# A nanobody against a DUF6310 domain-containing protein

The starting design was a 122-residue nanobody set against a patch, largely of loops, on a DUF6310 domain-containing protein from Archangiaceae. All structures and binding outcomes described here were computed rather than measured.

Target sequence: MGPTEVSERERRPECKPRRVPPKGGNKLHNTCADGIKFNAYRGANALVNGKAFDALQVVAGVLWEVKTDNYDSYPLELQDIVVRKHVRDFLFERELARACGFDFRVGVRSAAHKKALEYAEPALENLIVVMDWC

Starting nanobody: DVQLVESGGGLVQPGGSLRLSCAASGFTFRNSVMGWFRQAPGKEREFIGAIMPRFGWIWYAYSEKGRFTISRDNSKNTLYLQMNSLRPEDTAVYYCAARVLSRRSGKYLVYWGQGTLVTVSS

Predicted structure:
Amino acid sequence: MGPTEVSERERRPECKPRRVPPKGGNKLHNTCADGIKFNAYRGANALVNGKAFDALQVVAGVLWEVKTDNYDSYPLELQDIVVRKHVRDFLFERELARACGFDFRVGVRSAAHKKALEYAEPALENLIVVMDWC
Amino acid sequence: DVQLVESGGGLVQPGGSLRLSCAASGFTFRNSVMGWFRQAPGKEREFIGAIMPRFGWIWYAYSEKGRFTISRDNSKNTLYLQMNSLRPEDTAVYYCAARVLSRRSGKYLVYWGQGTLVTVSS
Repeated sequence: MGPTEVSERERRPECKPRRVPPKGGNKLHNTCADGIKFNAYRGANALVNGKAFDALQVVAGVLWEVKTDNYDSYPLELQDIVVRKHVRDFLFERELARACGFDFRVGVRSAAHKKALEYAEPALENLIVVMDWC
Repeated sequence: DVQLVESGGGLVQPGGSLRLSCAASGFTFRNSVMGWFRQAPGKEREFIGAIMPRFGWIWYAYSEKGRFTISRDNSKNTLYLQMNSLRPEDTAVYYCAARVLSRRSGKYLVYWGQGTLVTVSS
């Protein structure tokens, strides 16, 4: 993130992260999100550019989404539906984050889920992290 | 080479105040996101707060609720943490961090100082 990106983030009020209550999520989701090291918004979501993200590493400048889908157990038809939805959502969410000068990451529970996303959309290749801690 | 050196730690009584400094070199200080973290004995390092370059947007961890103030002095390449109303549970090693473009990797990386110990005890 260069000086220009940081300056744009500071100038646009929608890009200033705001702490908002977590929306949805179960115990597993919250445990996985809490395991993201240096998350500045533990127990909350970070509202940036109209989207409530699950975590924010403020110094690193990384916004996170956490998916706790039990993907490996899904029938093949459901796996395809979930992957297509996730690809669409993550590309949009990445653009919301990038417009404010943030990097974007997605946490998933399994290597199979990560591989399926990357196969369906190569642009996601460096965005998906398997959350070993959950 | 990026260097961050914390100072100003020490022993302080409950209710007291302390100002920590983080002297920075090897990068363009005024353009970098910087922050403070701490690590209490037996605990994981935790976020305290961060300050953006230019215009000075500041974020604080919810748990400290206005006892700590972050500032920076670009003329001295120094980040500060003012801590007031200190409690024994604030005892920790305090670290500064900076987000800097690494010339070696071409990517932004977070660099850490060595830390300064703060002990709050009567």

Numbering is sequential along each chain and follows no antibody scheme. The nanobody's framework supplied much of the interface: Phe37, Arg45 and Trp112 gathered around target Phe38, and Phe47 covered target Ala40 and Val58. Its CDR2 loop reached across target Val6, Glu10, Lys16, Pro17 and Tyr41. In CDR3, Arg99 and Val110 rested on target Val59 and Ala60. Each mutant was made from, and compared with, the best design so far, called the baseline.

1. Changing asparagine 31 to tryptophan, valine 33 to isoleucine, methionine 52 to histidine and tryptophan 57 to lysine left predicted binding about the same, and the baseline stood. In a shifted pose, Trp31 reached target Pro3 and Ile33 met target Val58 and Val59. Binder positions 52 and 57, however, gave up their packing against target Arg9, Glu10 and Lys16. Gains and losses may have cancelled.

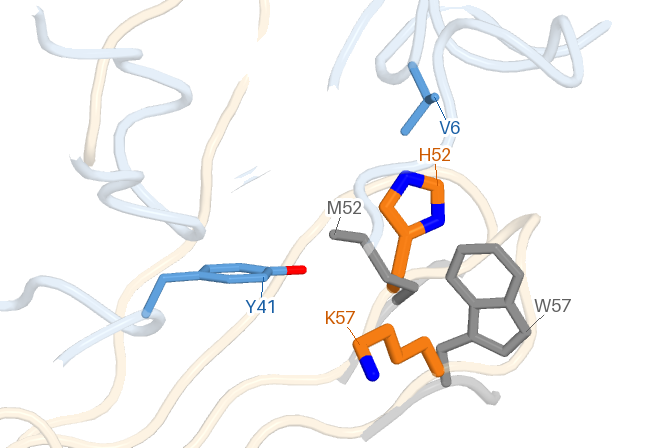
Tryptophan 57 to lysine and methionine 52 to histidine, with old side chains in gray, new ones in orange, and target Val6 and Tyr41 in blue. Dashes in these pictures mark polar contacts in a single prediction; only those that persist from model to model count as bonds in the text.

2. Alanine 98 to tyrosine gave a far poorer predicted binder. The alanine had only grazed target Val59, and the mutant could not be placed reliably. A large ring may not have fitted at the base of CDR3.

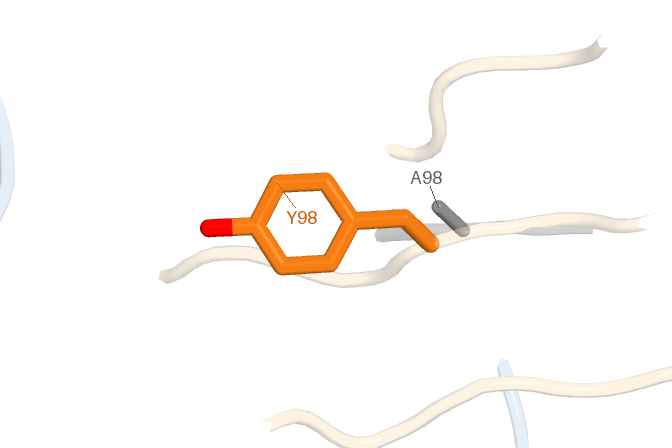
Alanine 98 to tyrosine in the nanobody.

3. Together, glycine 35 to valine and alanine 97 to tryptophan were predicted to destabilize the complex severely. Both small residues had lain at the fringe of target Val59, and no dependable pose remained. Crowding was a plausible cause, though neither replacement was tested alone.

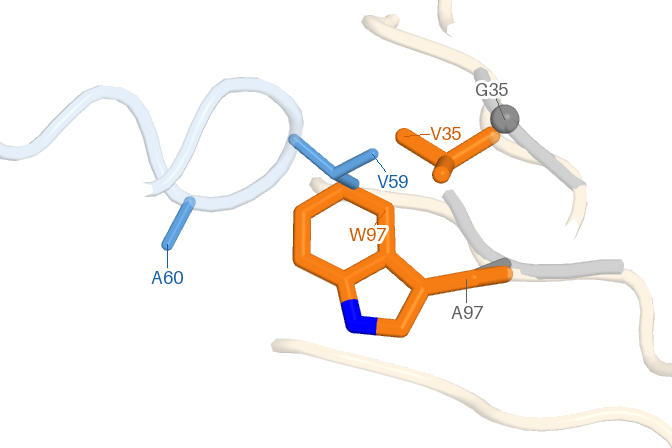
Alanine 97 to tryptophan and glycine 35 to valine, overlaid on the earlier pose beside target Val59 and Ala60.

4. The mutant combining arginine 54 to leucine, phenylalanine 55 to lysine, arginine 103 to proline and leucine 109 to phenylalanine was a better predicted binder and became the baseline. Arg54 had held a positive charge near target Arg11. Leu54 instead lay against target Glu10, which also formed hydrogen bonds with the binder backbone at 54 and 55. Positions 103 and 109 made no lasting contact before or after, although binder Leu101 now reached target Pro3. Relief of charge repulsion may have contributed, but the four replacements were not separated.

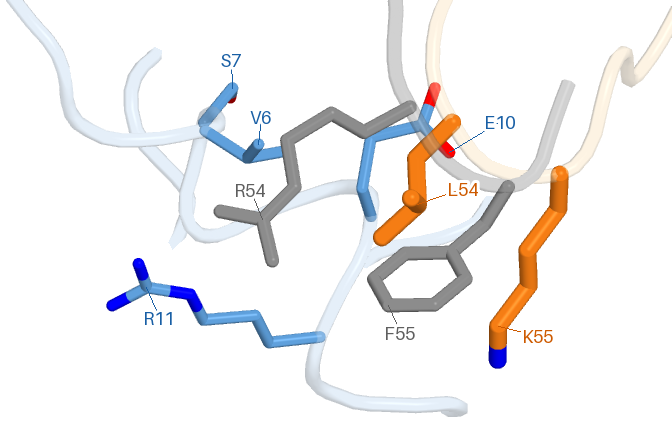
Arginine 54 to leucine and phenylalanine 55 to lysine, near target Glu10 and Arg11.

5. Leucine 54 to tyrosine with tryptophan 57 to glutamate was expected to hurt. As the pose shifted, position 54 traded target Glu10 for packing and a hydrogen bond with target Ser7. Glu57 scarcely reached target Lys16, against which the tryptophan had rested. New contacts from binder Val33 and Arg99 apparently did not offset these losses and others at Phe47 and Met52.

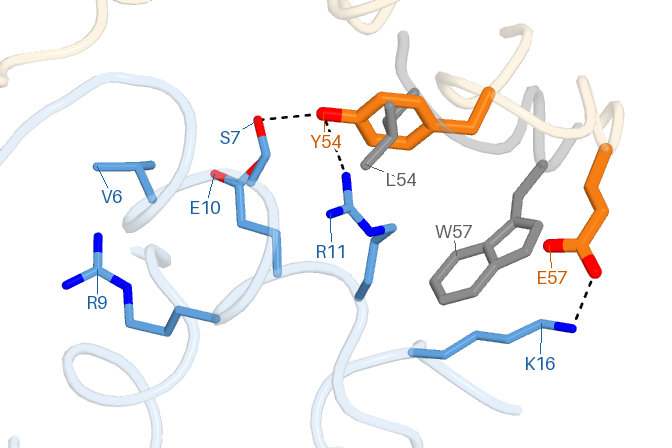
Leucine 54 to tyrosine and tryptophan 57 to glutamate, with target Ser7, Glu10 and Lys16.

6. A much poorer predicted binder resulted from proline 53 to tryptophan, leucine 54 to tyrosine, tryptophan 57 to lysine and arginine 99 to glutamate. No trustworthy pose emerged. Arg99 had leaned on target Val59 and hydrogen-bonded to the backbone of Ala60, a role that the shorter, acidic glutamate would probably fill badly. The other replacements could also have been responsible.

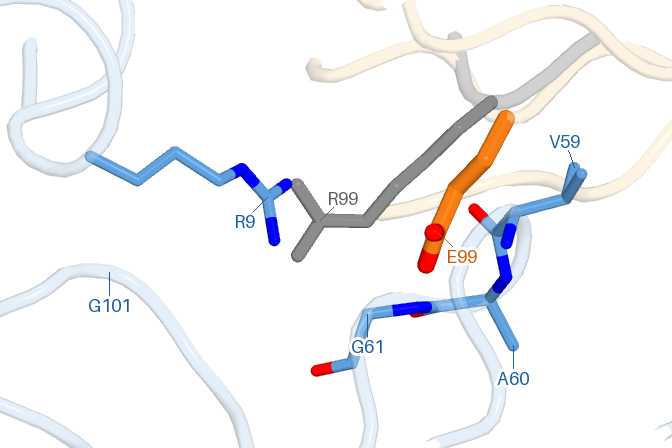
Arginine 99 to glutamate, overlaid on the earlier pose with target Arg9, Val59 and Ala60.

7. Asparagine 31 to aspartate with proline 53 to tryptophan was predicted to stabilize the complex, and both were kept. Position 31, previously idle, formed a salt bridge with target Arg11. Trp53 spread over target Glu10 and Arg11, where proline had only brushed Glu10, and binder Arg99 gained contacts with target Gly61 and Gly101. Charge pairing, broader packing or both may have helped. Trp53 had also appeared in mutant 6, so the fate of a combination did not settle the value of each part.

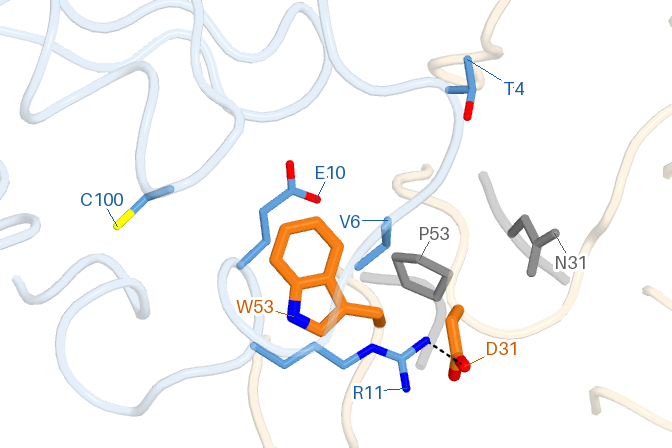
Proline 53 to tryptophan and asparagine 31 to aspartate, with target Glu10 and Arg11.

8. Glycine 35 to serine plus tryptophan 53 to leucine was expected to hurt greatly. The ring that had covered target Glu10 and Arg11 was gone, and the nanobody's placement became uncertain. Its loss may have mattered, as may adding a side chain near target Val59 at position 35, as in mutant 3.

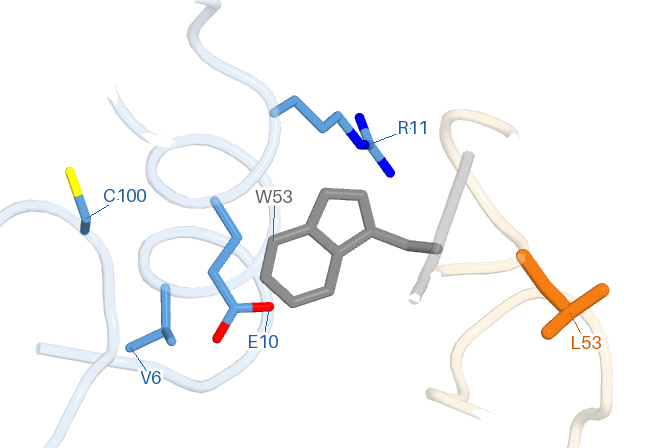
Tryptophan 53 to leucine, with target Val6, Glu10 and Arg11.

9. The single replacement of tryptophan 59 to methionine produced a better predicted binder, which became the baseline. Tryptophan had touched target Pro17, Tyr41 and Val58, hydrogen-bonding to Tyr41 and the Pro17 backbone. Methionine retained only the packing against Pro17. The contacts did not explain the gain, though a slimmer, flexible side chain may have let CDR2 settle more comfortably.

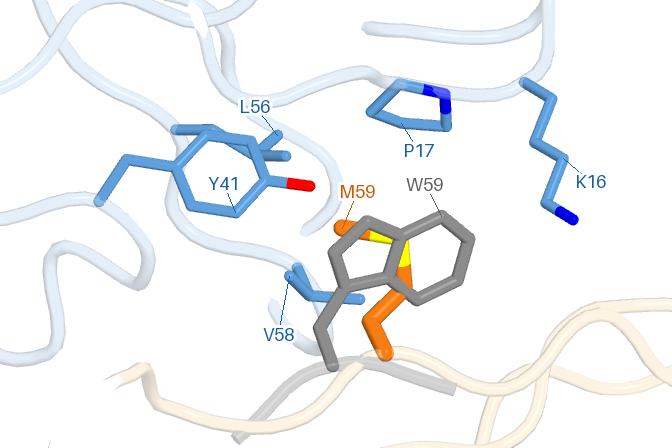
Tryptophan 59 to methionine, with target Pro17, Tyr41 and Val58.

10. Alanine 50 to valine was predicted to destabilize the complex sharply. Alanine had sat directly against target Val58, whereas valine yielded no reliable pose. The site probably had room for a methyl group and little more.

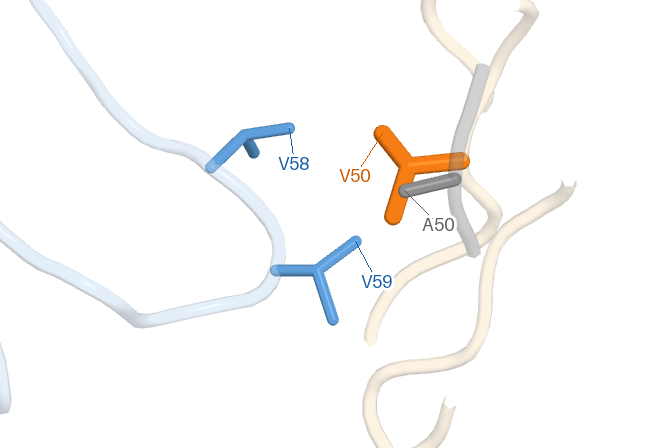
Alanine 50 to valine, beside target Val58 and Val59.

11. Methionine 34 to tyrosine, leucine 54 to glutamine, tryptophan 57 to glutamine and arginine 99 to lysine made a far poorer predicted binder. In the baseline, Trp57 now lay against target Arg11, Cys15 and Lys16, while Arg99 hydrogen-bonded to the target backbone at Ala60 and Gly101 and paired with Asp103. The mutant sat differently, with Gln57 near target Phe92 and Lys99 paired with target Glu95. Removing two anchors may have dislodged it, even though lysine preserved the charge.

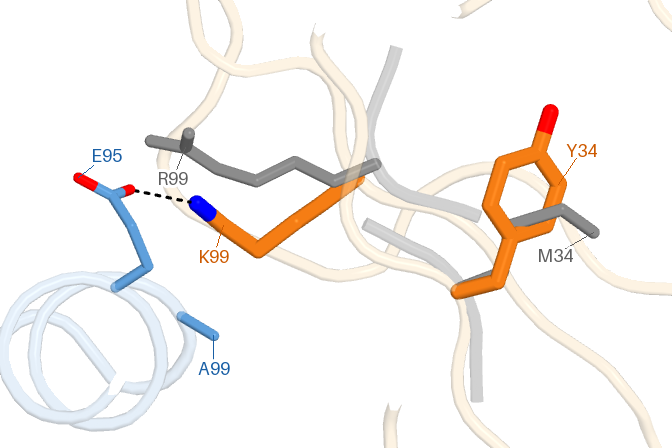
Arginine 99 to lysine and methionine 34 to tyrosine, with the old binder overlaid on the new pose near target Glu95 and Ala99.

12. The combination of tryptophan 53 to tyrosine, leucine 54 to aspartate, arginine 99 to phenylalanine and valine 110 to threonine was expected to hurt. Position 53 lost its baseline contact, by then with target Phe102. In a different pose, positions 99 and 110 left target Val59 for the region around Glu77. Phenylalanine could not reproduce arginine's polar bonds, which may have contributed to the move.

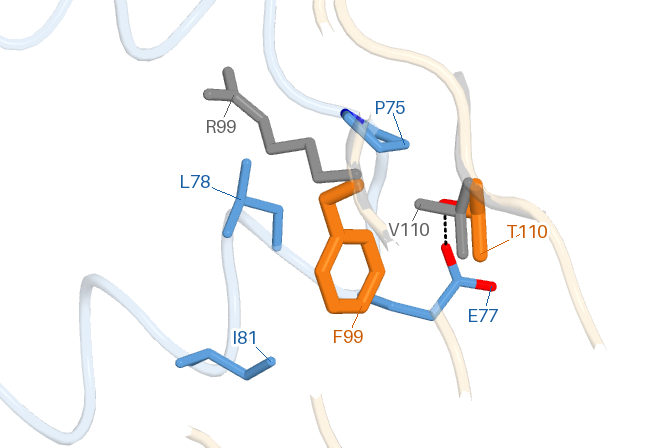
Arginine 99 to phenylalanine and valine 110 to threonine, with the old binder overlaid on the new pose near target Glu77, Leu78 and Ile81.

13. With methionine 59 to tyrosine, the nanobody was a poorer predicted binder. Tyrosine kept target Pro17 and added Lys16, while binder Trp53 gained target Val6. Additional contacts were again a poor guide, and both aromatic residues tried here may simply have been too bulky or rigid.

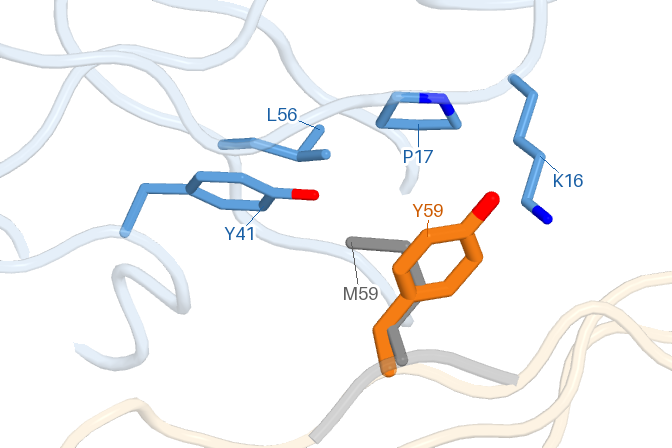
Methionine 59 to tyrosine, with target Lys16, Pro17 and Tyr41.

14. Aspartate 31 to lysine, valine 33 to threonine, lysine 55 to glycine and methionine 59 to tryptophan were together predicted to destabilize the complex. Trp59 recovered its hydrogen bond to target Tyr41, but position 55 lost target Glu10, and binder Phe47 and Met52 came away from target Val58. Thr33 still touched that valine. Asp31 no longer had a steady partner in the baseline, so a broken salt bridge was an unlikely explanation. The result agreed with the preference for Met59 without isolating it.

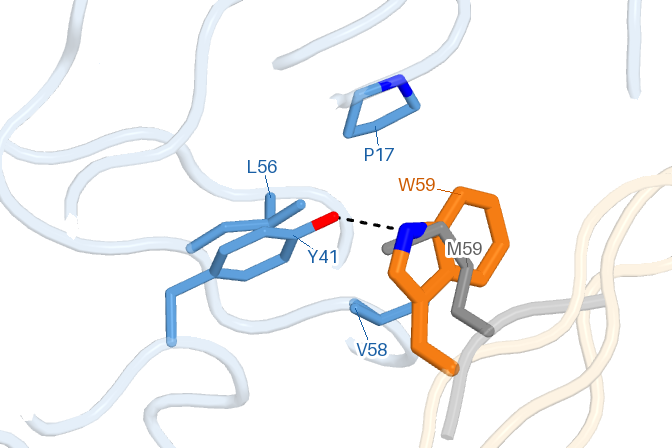
Methionine 59 to tryptophan, with target Pro17, Tyr41 and Val58.

15. Valine 33 to methionine, methionine 34 to valine, lysine 55 to histidine and tryptophan 57 to glutamate were expected to hurt severely. Binder Val33, Lys55 and Trp57 had engaged target Val58, Glu10 and the surface around Lys16, respectively. Without a credible pose for the mutant, the cause remained unresolved.

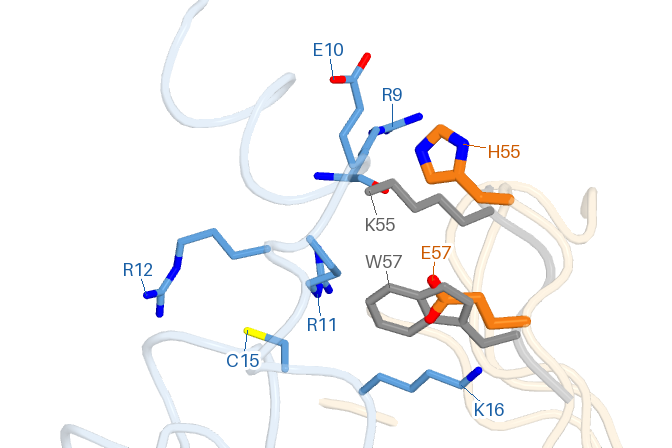
Tryptophan 57 to glutamate and lysine 55 to histidine, overlaid on the earlier pose with target Glu10, Arg11, Cys15 and Lys16.

Mutant 9 was the best design overall, carrying Asp31, Trp53, Leu54, Lys55, Met59, Pro103 and Phe109. It was a far better predicted binder than the starting nanobody, although its interface was modelled with only moderate confidence.

Final nanobody: DVQLVESGGGLVQPGGSLRLSCAASGFTFRDSVMGWFRQAPGKEREFIGAIMWLKGWIMYAYSEKGRFTISRDNSKNTLYLQMNSLRPEDTAVYYCAARVLSPRSGKYFVYWGQGTLVTVSS

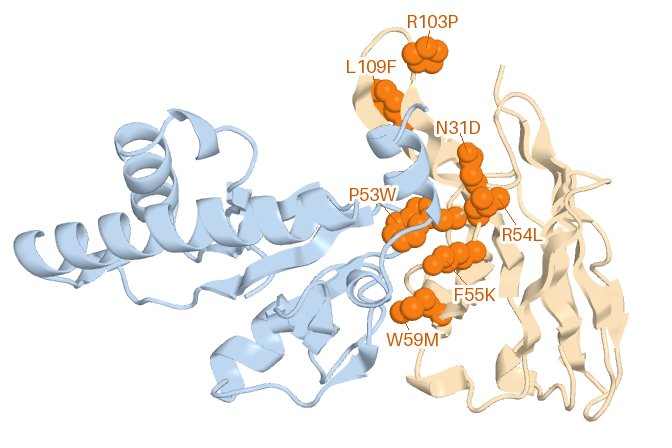
The final complex, with the target in pale blue, the nanobody in pale orange and the side chains that differ from the start as orange spheres.

The predictions favored a largely hydrophobic face over target Phe38, Val58 and Val59, built from binder Val33, Phe37, Arg45, Phe47, Met52, Val110 and Trp112, with a small alanine at 50. Beside it they favored arginine at 99, able to reach both the target backbone and Asp103. In CDR2 they preferred flexible methionine at 59 against target Pro17, and broad tryptophan rings at 53 and 57 against target Phe102 and the surface of Arg11, Cys15 and Lys16. The evidence for binder positions 53, 57 and 99 came only from combined replacements, and one mutant lost Trp57 at no net cost.

The clearest things to avoid in the binder were added bulk at 50 or 98 and an aromatic ring at 59. Less directly, the predictions also argued against enlarging Gly35 or Ala97, and against a positive charge at 54 next to target Arg11.